Designing a minibinder against a Dactylosporangium DUF2004 protein

The target is a DUF2004 domain-containing protein from Dactylosporangium.

Target sequence: MTSNVWETTIECAGRTVAVDLWFNDAPPDAAAQDRVARFTADADEFDRAARRAIREDPVLGEYLEHHVDDLGEEPSDEETFLRRLHLVRIGLYPGEPDRCACFDYTTGRDVTDCLVAVRFDARGAVTGLAMES

Starting binder sequence: MTLAEFREEARRIAEEIVEERGLTVENPTVFKAADPEEPDVVLLVAVAPASPEERESAMFEIRLDEGGEITVEELEHPMPN

Computed backbone of the complex, before any changes:
């Protein structure tokens, strides 16, 4: 295999989304290849699942309270935050069945890095959610 | 040949290989290597569904050589011939 890291873009939820694909030092087996195919072909499905997980996360209100800080004018209500939140990157790690995909979300502000990351396992289940400052 | 033309030709070649196996390619995805020293190589991910719930996939490393010829190497999980 010529590279351990590969890059593309896909259309997901009406947006162009960056995808990066990481192999370890070994060629992907059949299961790993299928994971790459599934998360790219069905990205809209996983975006919907990730958004549902974010909306239902019990710490969302606390997170927003702690990040309405220096401007005081940023939207702090959950519906406005969730409406502005959009997928910007999918990270694929097909050799890691416990966290083979990571969907990264931001509010689209020019200075904003990834604010929320949703991790999926090989079954397509959400297994982790991180909200960043 | 432009990179876009290379990607389209690579897609057609992989689709032909998969179709020779009696499968239909669905939503192929073309990745480029992140290494800037490898601009003439792509990884193509082809999906050939057996049913809505039973997708099969194949990956091809496809290279444009200096003579303008395209070489194709399927990764070690080939679809059946």
């Amino acid at each position: 295999m010529t590279s351990n890291v590969w890059e593309t873009t896909i259309e997901c939820a009406g947006r162009t989304v960056a995808v990066d694909l990481w192999f370890n030092d070994a060629p992907p087996d059949a299961a790993a290849q299928d994971r790459v195919a599934r998360f790219t072909a069905d990205a809209d499905e996983f975006d919907r699942a990730a958004r549902r997980a974010i909306r239902e996360d019990p710490v969302l209100g606390e997170y927003l309270e702690h990040h309405v800080d220096d401007l005081g004018e940023e939207p702090s209500d959950e519906e406005t935050f969730l409406r502005r939140l959009h997928l910007v990157r999918i990270g694929l790690y097909p050799g890691e069945p416990d966290r083979c995909a990571c969907f990264d979300y931001t509010t689209g502000r020019d200075v904003t890095d990834c604010l929320v990351a949703v991790r999926f396992d090989a079954r397509g289940a959400v297994t982790g959610l991180a909200m960043e400052s | 040949m432009t990179l876009a033309e290379f990607r389209e030709e690579a897609r057609r070649i992989a689709e032909e290989i998969v179709e020779e196996r009696g499968l239909t390619v669905e939503n192929p995805t073309v990745f480029k290597a992140a290494d800037p020293e490898e601009p003439d190589v792509v990884l193509l991910v082809a999906v050939a569904p057996a049913s809505p719930e039973e997708r099969e996939s194949a990956m091809f490393e496809i290279r444009l050589d200096e003579g303008g010829e395209i070489t194709v190497e399927e990764l070690e999980h080939p679809m059946p011939n």

All structures and binding effects described here come from computation, and none is an experimental measurement.

1. What happens when the starting binder, our first template, receives p.Phe31Trp and p.Met59Ala? Predicted binding is greatly reduced. In the template, Phe31 on strand 2 lies against target Trp6, Glu7, Thr8, Val19, Leu21 and Val36, while Met59 on strand 4 meets target Phe23, Gln33 and Val36. The variant cannot be placed reliably on the target. Alanine probably gives up methionine's nonpolar packing, but the effects of the two mutations cannot be separated.

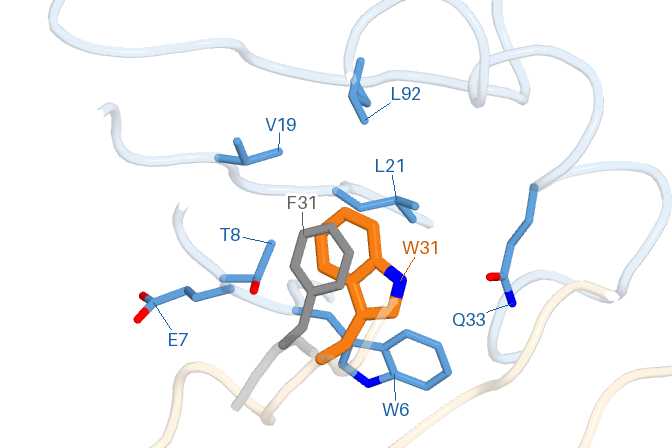
Binder p.Phe31Trp near target Trp6, Val19 and Leu21, with the old side chain gray, the new one orange and target residues blue. Each close-up shows one of several predicted models, with close polar atoms joined by dashes; the text counts only contacts that most of the models share.

2. How does the binder respond to p.Phe31Ile, p.Ala34Arg and p.Glu61Leu? The combination is computed to be highly unfavorable, with no dependable bound structure. Isoleucine lacks the flat ring at position 31, arginine adds bulk where binder Ala34 meets target Val5 and Glu7, and a leucine side chain cannot reproduce Glu61's hydrogen bonds to target Thr2. Any of these could contribute.

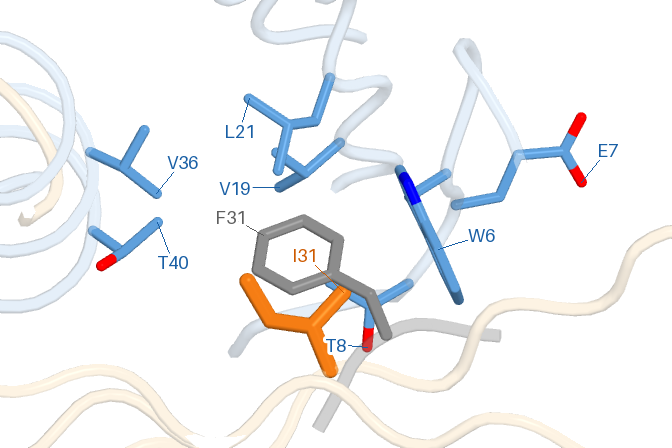
Binder p.Phe31Ile, overlaid on the template's pose, near target Trp6, Val19, Leu21 and Val36.

3. What follows from p.Val45Ala with p.Leu75Met? The pair is expected to reduce affinity sharply. Binder Val45 on strand 3 rests against the target helix at Val36 and Ala37, and binder Leu75, in a loop, touches target Met1 and Pro28. Trimming valine may leave a gap against the helix, although the variant's placement is too uncertain to show one.

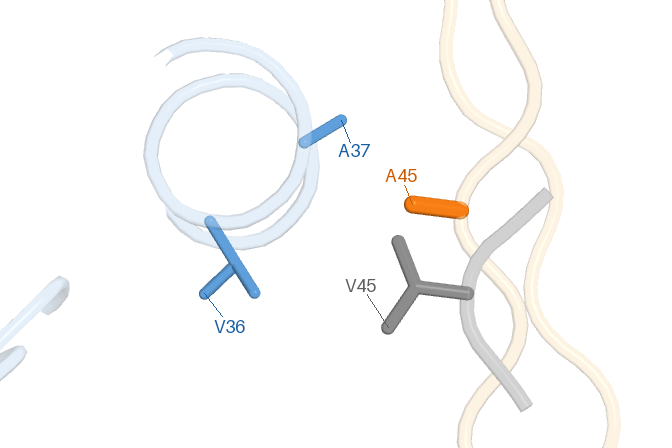
Binder p.Val45Ala, overlaid on the template's pose, beside target Val36 and Ala37.

4. Where do p.Ala33Pro and p.Pro49Ala lead? Predicted binding is improved, and this variant becomes the template. Pro33 sits against target Trp6 as alanine did, while position 49 has no lasting target contact either way. Binder Lys32 gains a salt bridge to target Glu7 and binder Asn27 reaches target Ala41, though some packing, including that of binder Phe31 against target Val36, is lost. Proline may steady strand 2 by restricting its backbone, but neither mutation is tested alone.

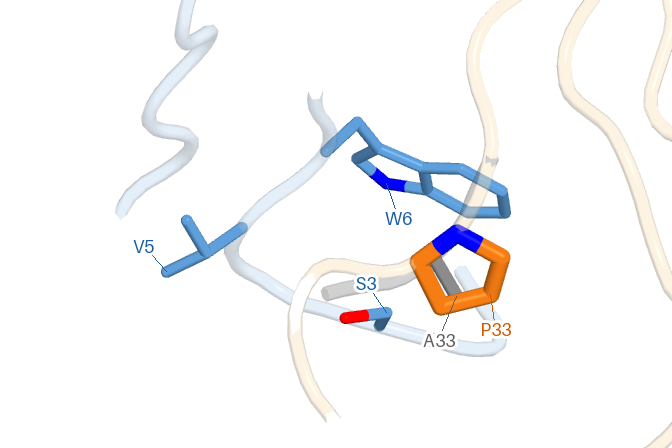
Binder p.Ala33Pro beside target Ser3, Val5 and Trp6.

5. How does this template take p.Phe31Trp, p.Ala46Ile and p.Met59Ala? The set is predicted to be strongly deleterious, leaving no trustworthy bound arrangement. Binder Ala46 only grazes target Ala37, whereas binder Met59 covers target Phe23, Gln33 and Val36. As in the first variant, losing methionine's long nonpolar side chain is a plausible cause, again entangled with other changes.

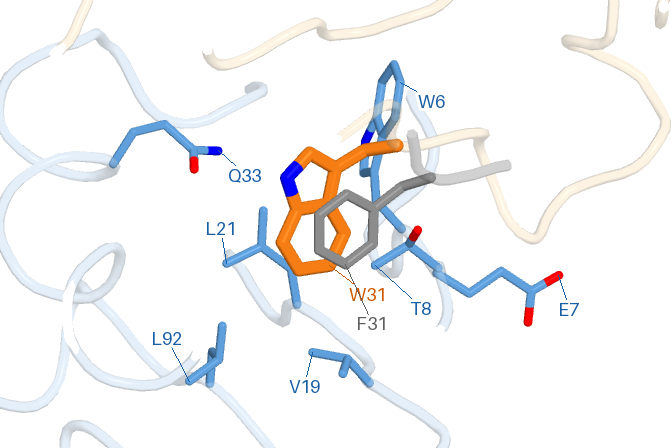
Binder p.Phe31Trp among target Trp6, Val19, Leu21 and Leu92.

6. What if p.Phe31Trp comes with p.Thr29Asp and p.Met79Leu? Predicted binding is much reduced. Trp31 keeps phenylalanine's partners, Asp29 loses threonine's light touch on target Thr8, Ile10 and Thr40, and position 79 still has no stable contact. The binder shifts, and despite new polar links elsewhere, its Pro33 leaves target Trp6. Aspartate's charge may suit that partly nonpolar patch poorly.

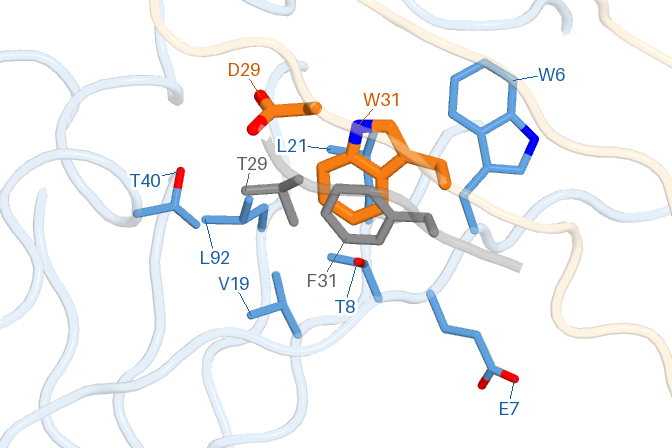
Binder p.Phe31Trp and p.Thr29Asp with target Trp6, Thr8, Leu21 and Thr40.

7. What is the effect of p.Val30Leu, p.Phe31Met and p.Glu76Ser? They are computed to be unfavorable. Leu30 preserves the backbone hydrogen bond to target Thr8. Met31 still reaches target Trp6, Thr8 and Leu21 but not Glu7 or Val19, and Ser76 merely touches target Gln33 where there was a backbone hydrogen bond. Flexible methionine seems an incomplete substitute for an aromatic ring, though the lost bond may also matter.

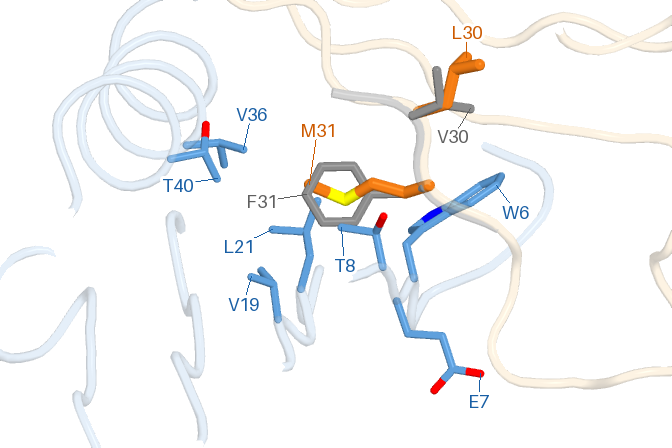
Binder p.Phe31Met and p.Val30Leu with target Trp6, Glu7, Thr8, Val19 and Leu21.

8. How do p.Pro33Met and p.Arg63Pro fare? They are expected to reduce affinity greatly. Met33 still contacts target Trp6, but Pro63 drops arginine's hydrogen bond to target Thr2, and binder Val41 and Glu61 also lose contacts with that threonine. Proline has no backbone amide hydrogen and may distort strand 4 here, loosening the hold on the target's N-terminus.

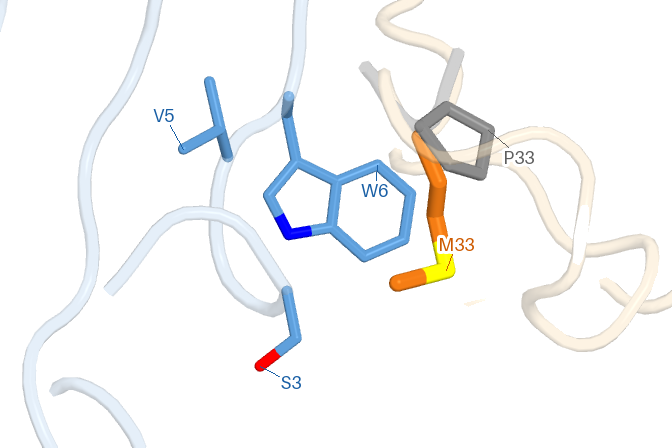
Binder p.Pro33Met next to target Ser3, Val5 and Trp6.

9. What comes of p.Phe31Leu with p.Leu75Arg? The pair is predicted to be highly deleterious, and no reliable complex emerges. Leucine keeps position 31 nonpolar but offers less surface to target Trp6, Val19 and Leu21. Arginine brings a charge to where binder Leu75 met the nonpolar target Met1 and Pro28. Either change might weaken packing.

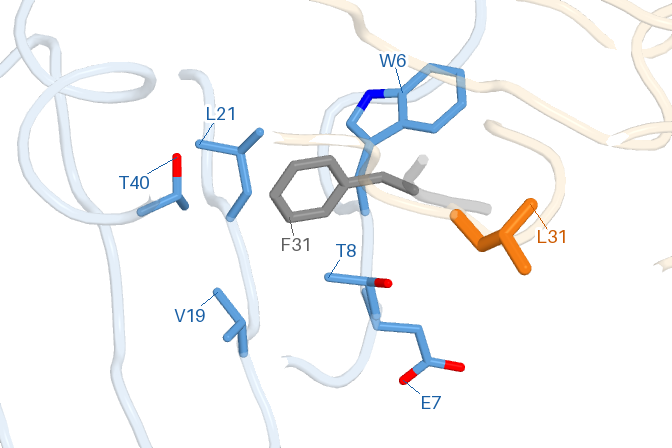
Binder p.Phe31Leu, superimposed on the template's pose, near target Trp6, Val19 and Leu21.

10. And if p.Phe31Leu is joined by p.Pro33Met and p.Pro78Tyr? Predicted binding is again far lower, with the binder's position unresolved. Binder residues 31 and 33 both contact target Trp6 in the template, so replacing them together may disturb the fit around its ring. Tyrosine also adds considerable bulk where binder Pro78 meets target Ala30.

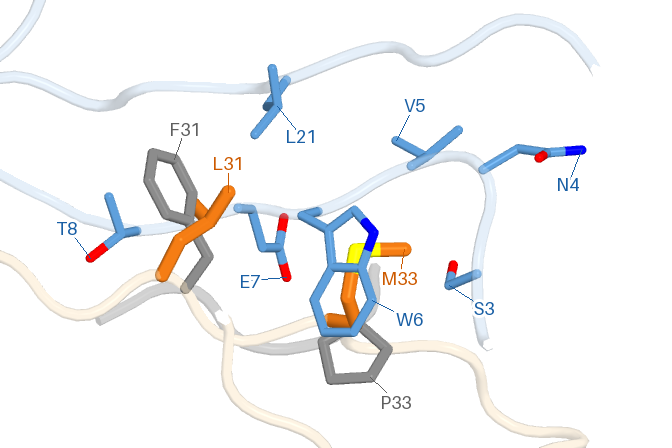
Binder p.Phe31Leu and p.Pro33Met, overlaid on the template's pose, with target Val5, Trp6 and Leu21.

11. What do p.Phe31Asn and p.Val47Phe do? They are computed to be very unfavorable, and the variant has no well-defined docking. Small, polar asparagine is probably a poor partner for target Trp6, Val19 and Leu21. Binder Val47 only brushes target Ala37 and Ala41, but that need not mean there is room for a phenyl ring.

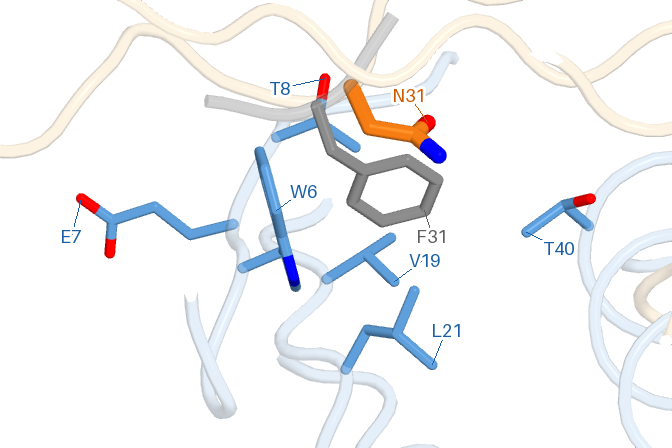
Binder p.Phe31Asn, superimposed on the template's pose, facing target Trp6, Val19 and Leu21.

12. How does a variant with p.Lys32Tyr, p.Pro33Leu and p.Ser57Asn compare? Its predicted binding is greatly reduced. Tyr32 keeps the backbone pairing with target Glu7 but forfeits the salt bridge. Leu33 touches target Ser3 and Trp6, and Asn57 retains a hydrogen bond to target Asp34. Meanwhile, binder Val41 and Glu61 lose interactions with target Thr2. The losses at Glu7 and Thr2 may outweigh the packing gained elsewhere.

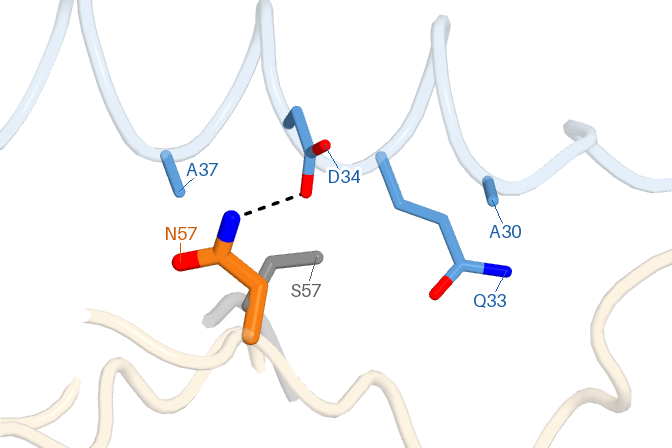
Binder p.Ser57Asn beside target Ala30, Gln33, Asp34 and Ala37.

13. What happens with p.Val30His, p.Lys32Ile and p.Pro33Asp, all on strand 2? They are expected to reduce affinity severely, and the bound structure becomes uncertain. In the template, this strand forms backbone hydrogen bonds with target Glu7 and Thr8. Removing lysine's positive charge while adding aspartate could repel Glu7, and aspartate is an unlikely match for the ring of target Trp6.

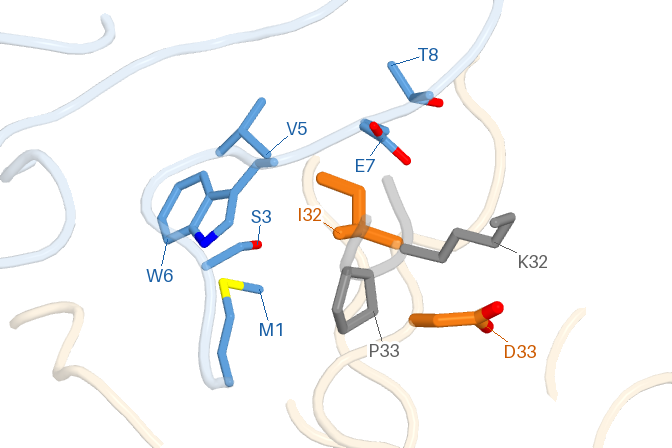
Binder p.Lys32Ile and p.Pro33Asp alongside target Val5, Trp6, Glu7 and Thr8.

14. What results from p.Phe31Gln, p.Val45Ala and p.Glu61Gln? The trio is predicted to be strongly deleterious, with no credible placement. Gln31 and Ala45 offer less nonpolar surface to the target's strands and helix, respectively, which may explain the decline. Gln61 could in principle still hydrogen-bond to target Thr2, but its own effect is unknown.

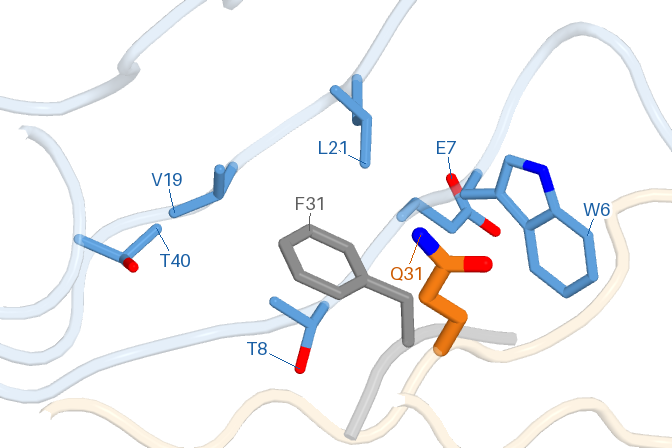
Binder p.Phe31Gln, overlaid on the template's pose, near target Trp6, Val19 and Leu21.

15. What about p.Phe31Trp together with p.Glu56Tyr and p.Leu75Glu? This set is expected to enhance affinity, and all three mutations pass into the template. Trp31 keeps phenylalanine's partners and adds target Asp20 and Thr40. Position 56 has no persistent target contact before or after, and Glu75 touches target Met1 but no longer Pro28. The larger ring plausibly fills the space between the target's strands and helix more fully. Yet tryptophan also appears in variants 1, 5 and 6, so any benefit seems to depend on the accompanying residues, perhaps including the binder's retained Thr29 and Met59.

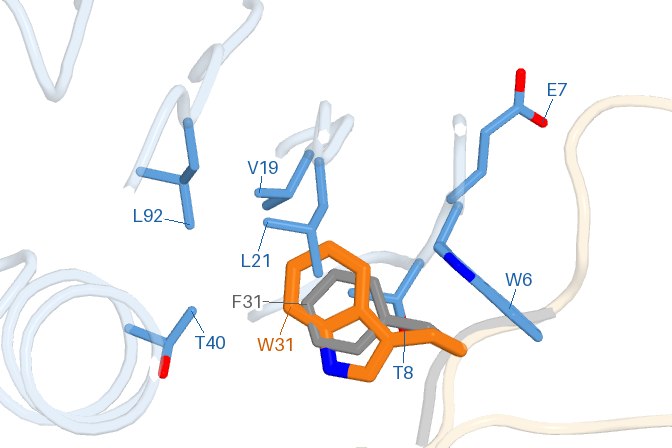
Binder p.Phe31Trp among target Trp6, Val19, Leu21 and Thr40.

16. How do p.Ser57Tyr and p.Arg63His affect this template? They are computed to be highly unfavorable. Binder Ser57 touches target Gln33 and hydrogen-bonds to the backbone of target Asp34, whereas Tyr57 meets target Ala30 instead. His63 loses the bond to target Thr2. The binder moves, and its Trp31 lets go of target Asp20 and Thr40. Tyrosine may be too large beside the helix, and histidine too short to replace arginine.

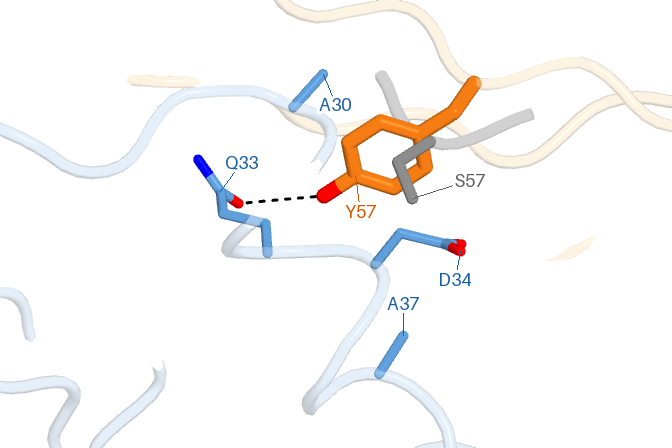
Binder p.Ser57Tyr beside target Ala30, Gln33, Asp34 and Ala37.

17. What do the loop mutations p.Glu38Leu and p.Met79Leu bring? They are predicted to be roughly neutral, and the template stays. Leu38 skims target Thr2 and Ser3, much as glutamate skimmed Thr2, and position 79 remains without a steady partner. Binder Val42 and Leu44 take over contacts with target Met1, Thr2 and Trp6 from binder Val41 and Leu43, so gains and losses may cancel.

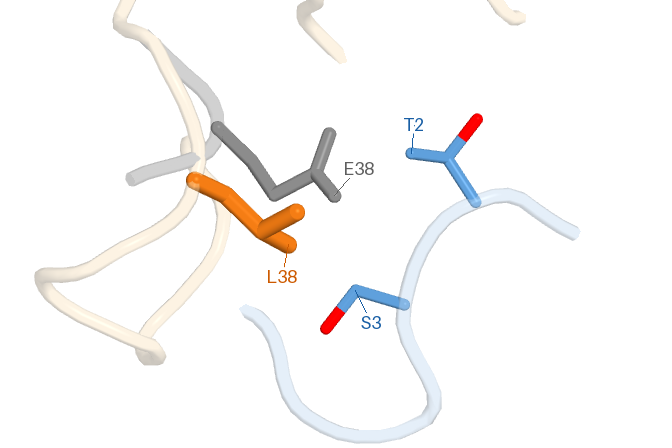
Binder p.Glu38Leu near target Thr2 and Ser3.

The best design overall is variant 15, whose predicted binding is greatly improved over the start. It carries p.Ala33Pro and p.Pro49Ala from variant 4, plus p.Phe31Trp, p.Glu56Tyr and p.Leu75Glu.

Final binder sequence: MTLAEFREEARRIAEEIVEERGLTVENPTVWKPADPEEPDVVLLVAVAAASPEERYSAMFEIRLDEGGEITVEEEEHPMPN

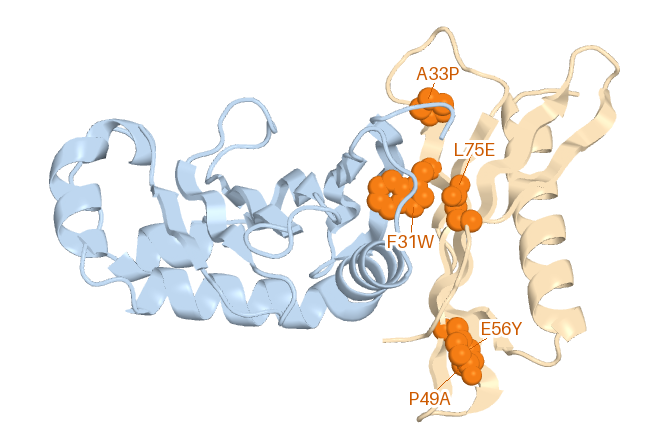
The whole final complex, with the target pale blue, the binder pale orange and side chains that differ from the start as orange spheres.

What, then, does this target want from a binder? The predictions favor a backbone that pairs with the target's strand, through hydrogen bonds from binder Val30, Lys32 and Ala34 to target Thr8, Glu7 and Val5. Along this stretch they favor a large aromatic side chain at binder position 31, tryptophan in the best design, against target Trp6, Val19 and Leu21, and a compact proline at 33 beside Trp6. Nonpolar binder Leu43, Val45 and Met59 extend the packing over target Phe23, Val36 and Ala37. Polar residues complete the interface: a small serine at binder position 57 bonds to target Asp34, and the long binder Glu61 and Arg63 bond to target Thr2.

The predictions argue against smaller or polar residues at binder position 31, alanine at 45 or 59, bulk at 57, aspartate at 29 or 33, and changes that release target Thr2. Binder positions 38 and 79 appear more tolerant, at least of leucine. Because every variant combines mutations, each of these preferences is an inference from how whole combinations fare.